Side chain replacements in a minibinder against an Archangiaceae Mrr domain protein

The starting design was a minibinder of 69 residues, with two helices joined by a loop, and it sat on its target mainly by way of the second helix. That target was a restriction endonuclease type IV Mrr domain-containing protein from Archangiaceae.

The target sequence, possibly one domain of the full protein: MTDEGRSGEYQRRVLALDHSGLLALWGHLRAGVSPPDWPGGVLLEFLILRAFQLEGAEVTWPYRVYQAGVLLEQIDGIIYFDGVSCLVESKDVTRPVDAIAIVKLKSQLLRRPRTTMGAVFNTGRFSATALSLARMLPPPDVFLWEGAEIDFALQGQRLLEGMRRKLRHAVETGFADLNLVEGRNAR

The starting binder sequence: MVDEYIELTKEEQEEIKKYLEVAEEVIKKGIEYILKKGLGSPESPALIAILDKIKDEADILYEILDQNQ

Predicted complex (target, then binder):
């Protein structure tokens, strides 16, 4: 099966899921027991987009951008909500996600309208350098989601609310650094 | 991430760690170059794609090493 045929199959699988089915899939991904022919990194891409879709966002599924016949970009997806367009990058790796993910996404944003933003959804944590770049490299248009935040938002169907909170924080402070769980667990 | 357990000798683990040290330095220097040159420069998309692929491979190797701890 080609990569494009596999992508269509993955899309079909998540489109059949409601909220409870999506949570079960998330549980399997976090436990490392994903379906044999569905790599966890690819599964996360489709899971995140479906979760946003179930909350009412419009989504664009993973796709490629070509220029003059040459592959320029591979985009893990786009979410659309409240007049905002947000490019999605998804990472399911054991080591902290490093600065290259931030640099990649910011480079992609330079080729989009200025109202476009980006988000990295990561099952684990980000390196200190990645956090610093996302926070300090203007504009504050890349939002980071750690596994605890994803889990919190999936459990309560609050992905859109979470994005709105992160966006509002960045507008009000100039820093794209709100963590939904740390603020919640500040006791 | 890695579905299958790969058992490594201590020597093999050490060789992989050496490779990863080089890979991390390449990525670090590549990022420094891109940021200095500017994210909008014509060469940035291609260099970013290369560095991103190197990081993807490194992450697989880190997982294999972690499974051998």

Every structure and every change in binding described here was computed, and none was measured.

At the middle of the interface, the binder's Ile31, Ile48 and Leu51 covered a helical stretch of the target that presented Ala99, Ile100, Val103 and Lys104. Beside them, binder Asp52 formed salt bridges with target Lys91 and Lys104, and binder Lys55 lay against target Asp98 and Ile100. Toward one end, the binder's Leu39 met target Lys106 and Leu110, and its Pro45 met target Leu72 and Arg111. Toward the other, its Tyr62 rested on target Arg95. Each trial made one or more replacements in the running best, which at first was this design.

1. The prediction for L39K+D66L was reduced affinity. In the binder's loop, Leu39 had leaned on target Lys106 and Leu110, while Asp66, late in the second helix, had only grazed target Arg95. The variant could not be placed on the target with confidence, so its new contacts were unknown. A lysine near target Lys106 may have been repelled, and a leucine would have removed a negative charge near target Arg95. Because the replacements came together, neither could be blamed alone, and both were dropped.

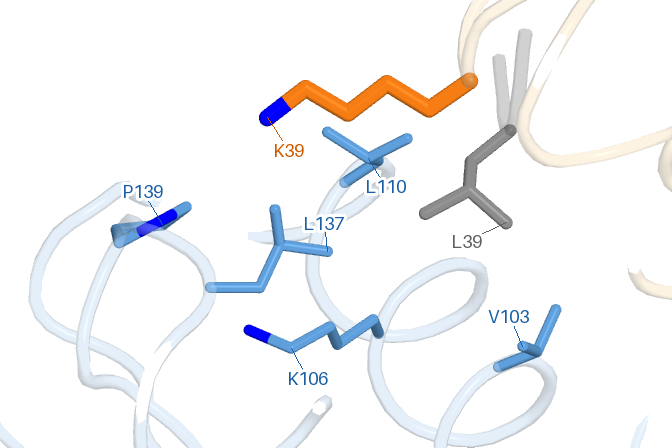
L39K is shown near target Lys106, Leu110 and Leu137, with the old side chain in gray, the new one in orange and the target's residues in blue. Here and below, any dashes link polar atoms that lie close in one sampled model; the description keeps to bonds found in a majority of the models.

2. Carrying L35V, the binder was predicted to bind less well than the running best. Leu35, in its first helix, had made only glancing contact with target Leu137, and the valine variant had no reliable pose. Valine is shorter than leucine and branches close to the backbone, which suits a helix less well. Either feature might have mattered, but so faint a contact did not explain the loss. Leu35 stayed.

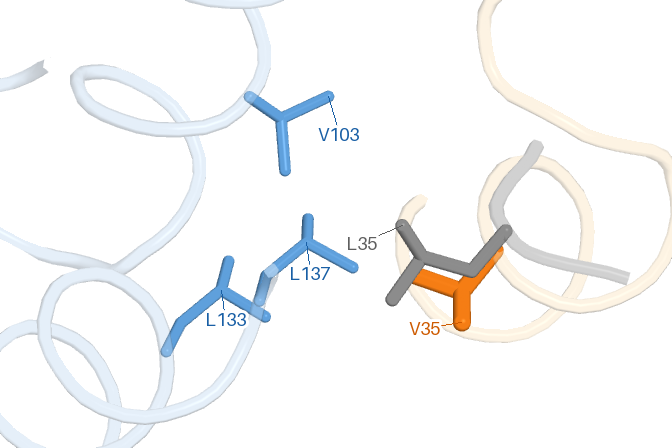
L35V is shown with target Val103, Leu133 and Leu137.

3. The binder was next changed by D52M, and what followed was a large impairment in modelled binding. Its Asp52 had held a negative charge between target Lys91 and Lys104. With methionine there, no dependable arrangement of the complex emerged. Methionine is flexible but uncharged, so the likely cost was leaving those lysines without their partner. The aspartate was retained.

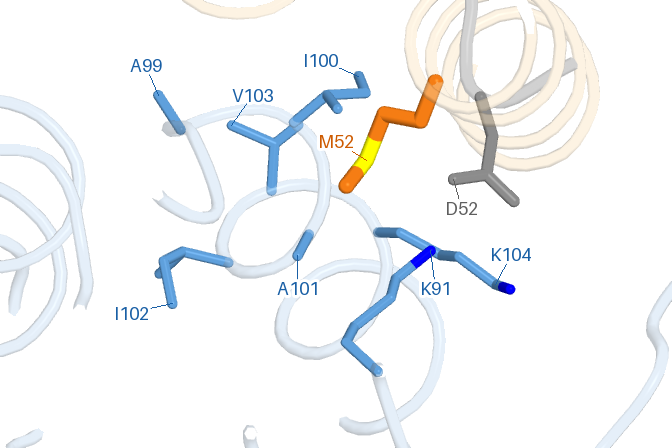
D52M is laid onto the earlier design's pose, among target residues including Lys91, Ile100 and Lys104.

4. G40Y greatly weakened predicted binding to the target. The binder's Gly40 sat in the loop between the helices, just brushing target Leu110, and the position of the tyrosine variant was uncertain. Glycine takes almost no room and permits backbone angles that other residues resist. A large ring may therefore have crowded the target or distorted the turn. The glycine was kept.

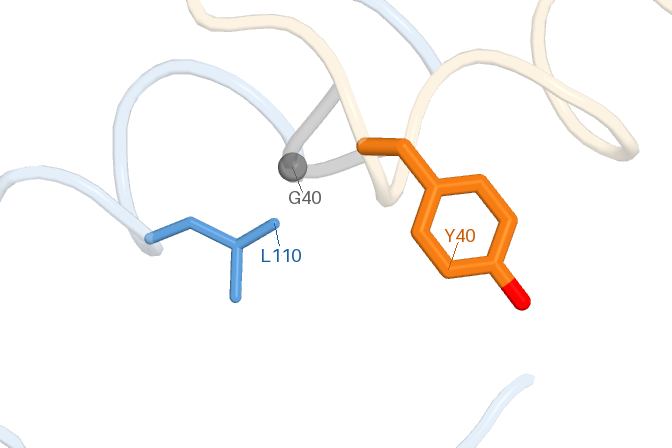
G40Y is laid onto the earlier design's pose beside target Leu110.

5. For D52E+K55E, the computed verdict was a large reduction in affinity. Binder Asp52 had paired with target Lys91 and Lys104, and binder Lys55 had lain against target Asp98 and Ile100. No trustworthy contacts could be read for the variant. Glutamate at position 52 preserved the charge but added a carbon, perhaps spoiling the geometry of the salt bridges, while glutamate at 55 may have been repelled by target Asp98. The trial could not separate these possibilities, and neither replacement went forward.

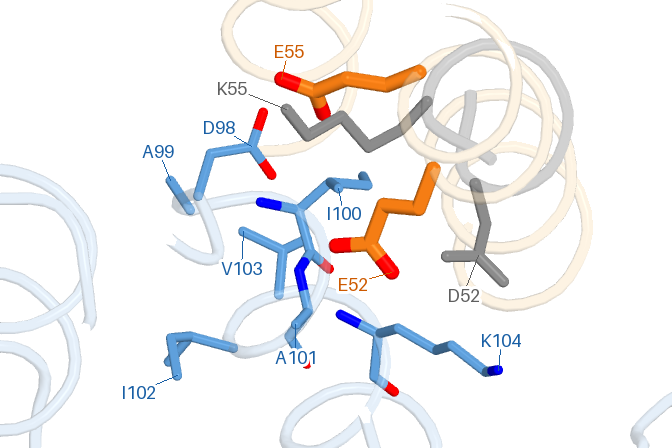
D52E+K55E is laid onto the earlier design's pose, with target residues including Asp98, Ile100 and Lys104.

6. With E63T, the binder was about level with the running best in predicted binding. Its Glu63 had lightly touched target Thr94, and the threonine did the same. Nearby, binder Asp66 gained a hydrogen bond to that target residue, without any clear net benefit. Neither the length nor the charge of the glutamate seemed important here. The starting design remained the running best.

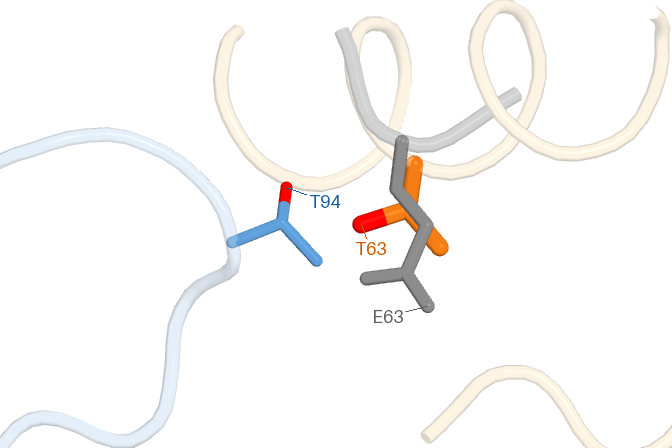
E63T is shown next to target Thr94.

7. The next change was D56P, and it had essentially no net effect on modelled binding. Binder Asp56 had been only just in reach of target Lys91, and the proline made no lasting contact with the target. Elsewhere, binder Leu35 settled against target Leu133, while binder Pro45 lost touch with target Arg111. Those shifts may have offset each other, though they did not explain why proline, which usually disrupts a helix, was tolerated. The replacement was not adopted.

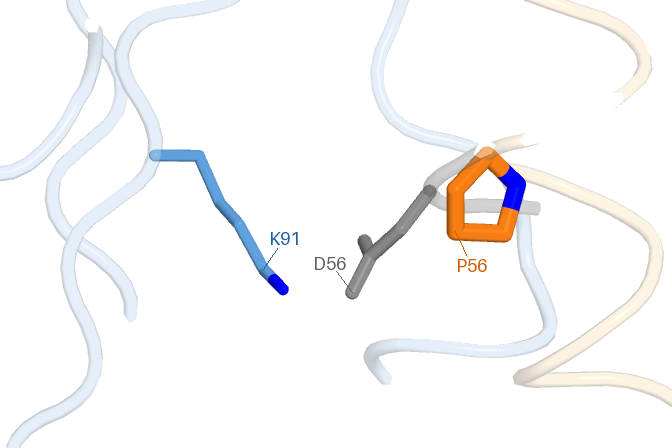
D56P is shown with target Lys91.

8. I48Y sharply weakened the binding expected of the design. The binder's Ile48 had nestled against target Val103 and Lys104 in the middle of the interface, and the tyrosine variant found no convincing fit. Isoleucine is a good match for a valine and the hydrocarbon stem of a lysine. A long, rigid ring with a polar tip was probably too much for that space, so Ile48 stayed.

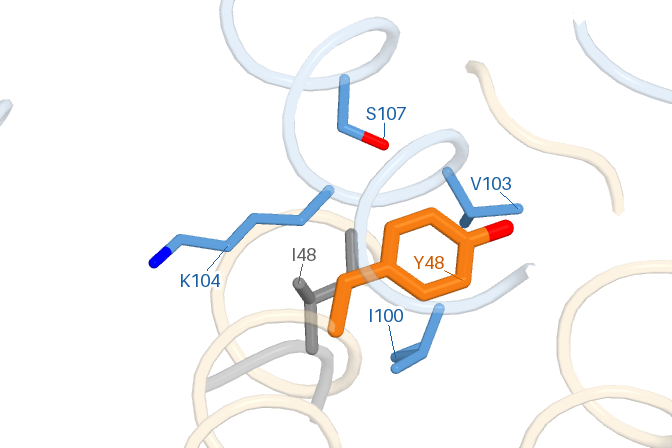
I48Y is shown among target Ile100, Val103, Lys104 and Ser107.

9. The prediction for K55Q was enhanced affinity. Binder Lys55 had contacted both Asp98 and Ile100 of the target, whereas the glutamine kept only the contact with Ile100. One might have expected a lysine beside an aspartate to be valuable, but they had not been modelled as a salt bridge. A shorter, neutral side chain may have covered the isoleucine without the cost of partly burying a charge. This variant became the running best.

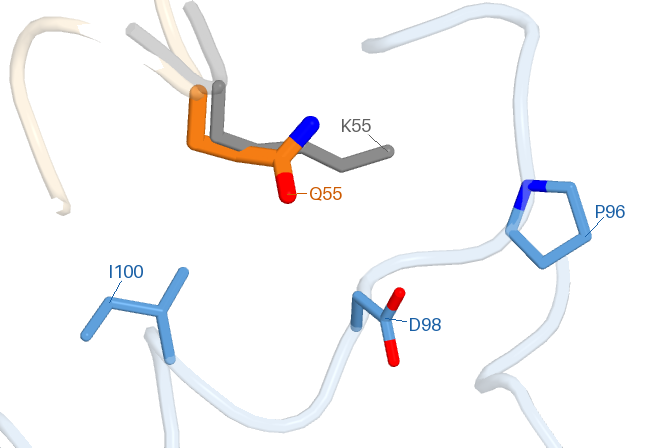
K55Q is shown with target Pro96, Asp98 and Ile100.

10. Carrying M1H, the binder improved on the running best in computed binding. Its first residue, Met1, had rested on Gly40 in a target loop, while the histidine held no consistent contact with the target. A more polar residue might have suited an exposed chain end, but the contacts did not account for the gain. His1 was carried forward along with Gln55.

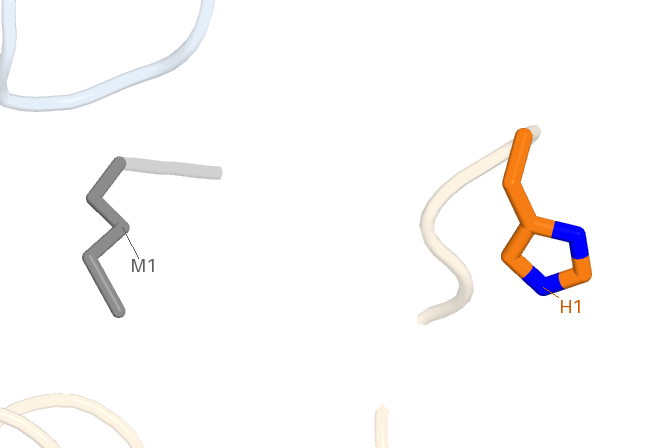
M1H is shown with the old binder laid onto the new pose and no target residue close enough to be drawn.

11. The binder was then changed by I27L+D52P, and predicted binding was severely impaired. Its Ile27 had merely skimmed target Ile100. Its Asp52, although close to the like charge of target Glu89, had still bridged target Lys91 and Lys104. The variant could not be positioned reliably. Proline removed the charge needed for those bridges and may also have bent the helix. That reading agreed with D52M, although a contribution from I27L could not be excluded. Both replacements were discarded.

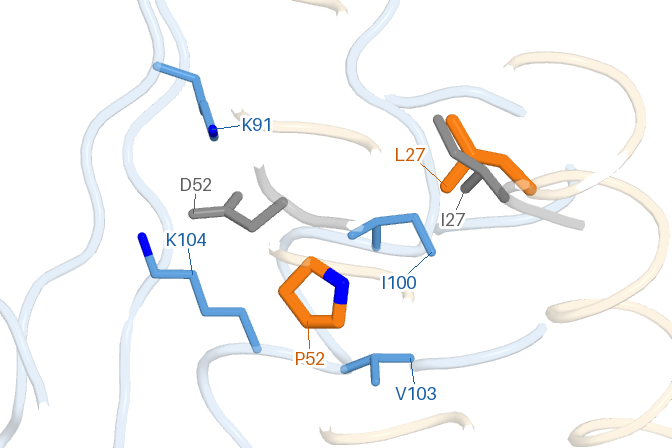
I27L+D52P is shown with target Lys91, Ile100, Val103 and Lys104.

12. D52I greatly weakened modelled binding to the target. This time the new contacts could be read: the isoleucine lay against target Ile100 and Lys104, but the aspartate's salt bridges to target Lys91 and Lys104 were gone. Binder Asp56 also lost a salt bridge that it had by then formed with target Lys91. Hydrophobic contact apparently could not make up for the lost charge pairing, and Asp52 stayed in place.

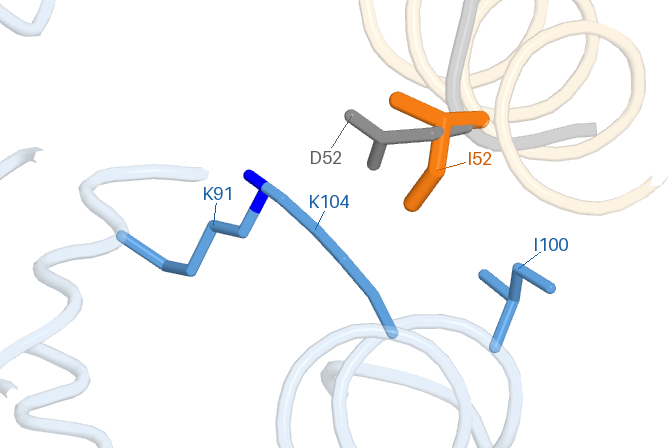
D52I is shown beside target Lys91, Ile100 and Lys104.

13. For H1R+Y62W, the computed result was a gain in affinity. Where His1 had had no steady partner, the binder's Arg1 lay along target Gly40, Gly41, Asp92, Val93 and Thr94. It formed a salt bridge with target Asp92, and its backbone made a hydrogen bond to the backbone of target Gly40. Binder Trp62 rested on target Arg95, as the tyrosine had, and binder Asp66 gained a salt bridge to that same arginine. The long, positive Arg1 seemed well suited to loops bearing an aspartate, and tryptophan offered target Arg95 a broader aromatic face. Neither replacement was tested alone, so the credit could not be divided. Both entered the running best.

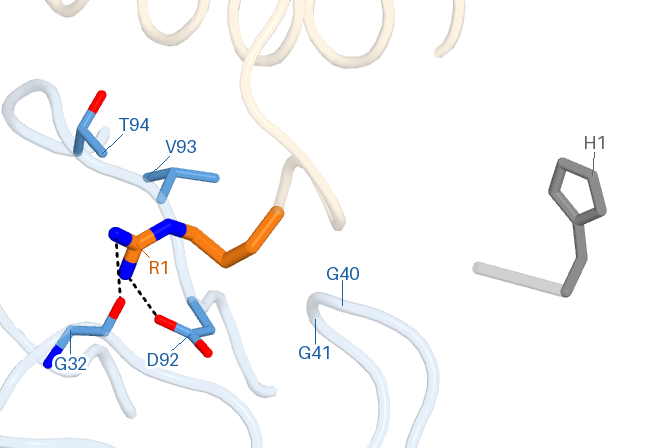
H1R is shown with the old binder laid onto the new pose, near target Gly40, Gly41, Asp92, Val93 and Thr94.

14. With Q55Y, the binder fell far below the running best in predicted binding. Its Gln55 had contacted target Ile100, and the tyrosine reached target Val97 and Asp98 as well. Meanwhile, binder Arg1 lost its close packing against target Gly41 and Asp92. The ring may have made room for itself by shifting the binder, so that more contact locally meant a poorer fit overall. Gln55 was retained.

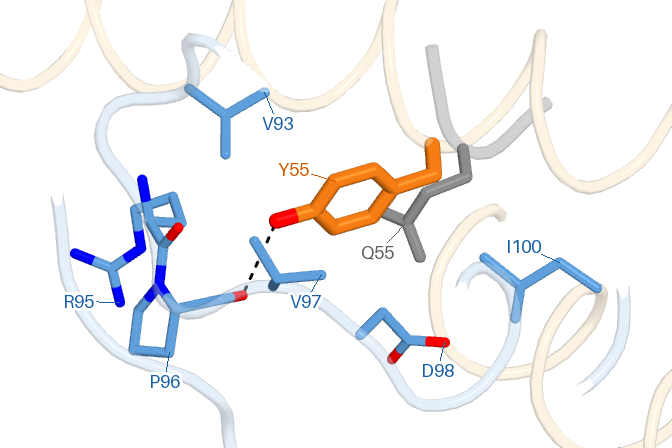
Q55Y is shown among target residues including Val97, Asp98 and Ile100.

15. R1Y weakened computed binding to the target. The binder's Arg1 had supplied a backbone hydrogen bond to target Gly40, a salt bridge to target Asp92 and contact along the neighbouring loop residues. The tyrosine maintained none of these. Like histidine before it, it found no stable partner, which suggested that arginine's flexible reach and positive charge mattered more than size alone. Arg1 stayed.

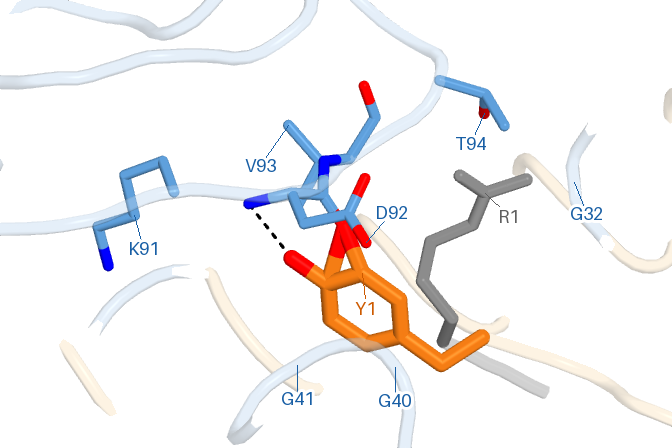
R1Y is shown with target residues including Gly40, Gly41, Asp92 and Thr94.

The best design overall was the one from trial 13, which differed from the start by M1R+K55Q+Y62W. It was predicted to bind far better than the starting design, and its interface was modelled with confidence.

Its sequence: RVDEYIELTKEEQEEIKKYLEVAEEVIKKGIEYILKKGLGSPESPALIAILDKIQDEADILWEILDQNQ

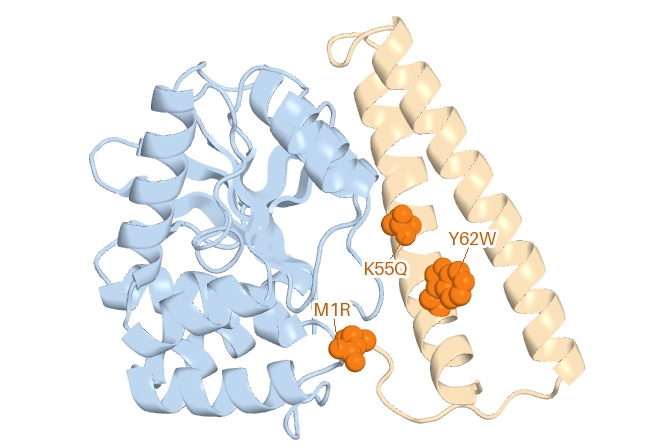
The whole final complex is shown with the target in pale blue, the binder in pale orange and the side chains that differ from the start as orange spheres.

What, then, did this target want from a binder? The predictions favored aliphatic side chains at binder positions 31, 48 and 51, over the target's Ala99, Ile100, Val103 and Lys104, although only position 48 was varied. Next to that patch they favored aspartate at binder position 52, paired with target Lys91 and Lys104. Every variant that replaced it fared far worse. At binder position 55, neutral, medium-sized glutamine was the best partner tried for target Ile100.

Farther out, the predictions favored the combination of binder Arg1, reaching target Asp92 and Gly40, and binder Trp62, lying on target Arg95. The binder's Asp56 and Asp66 added salt bridges to target Lys91 and Arg95, respectively, though Asp56 had been replaceable in the starting design. The changes to avoid were losing the aspartate at binder position 52, putting a bulky ring such as tyrosine at 40, 48 or 55, trading Arg1 for tyrosine, shortening Leu35 to valine, and combining L39K with D66L.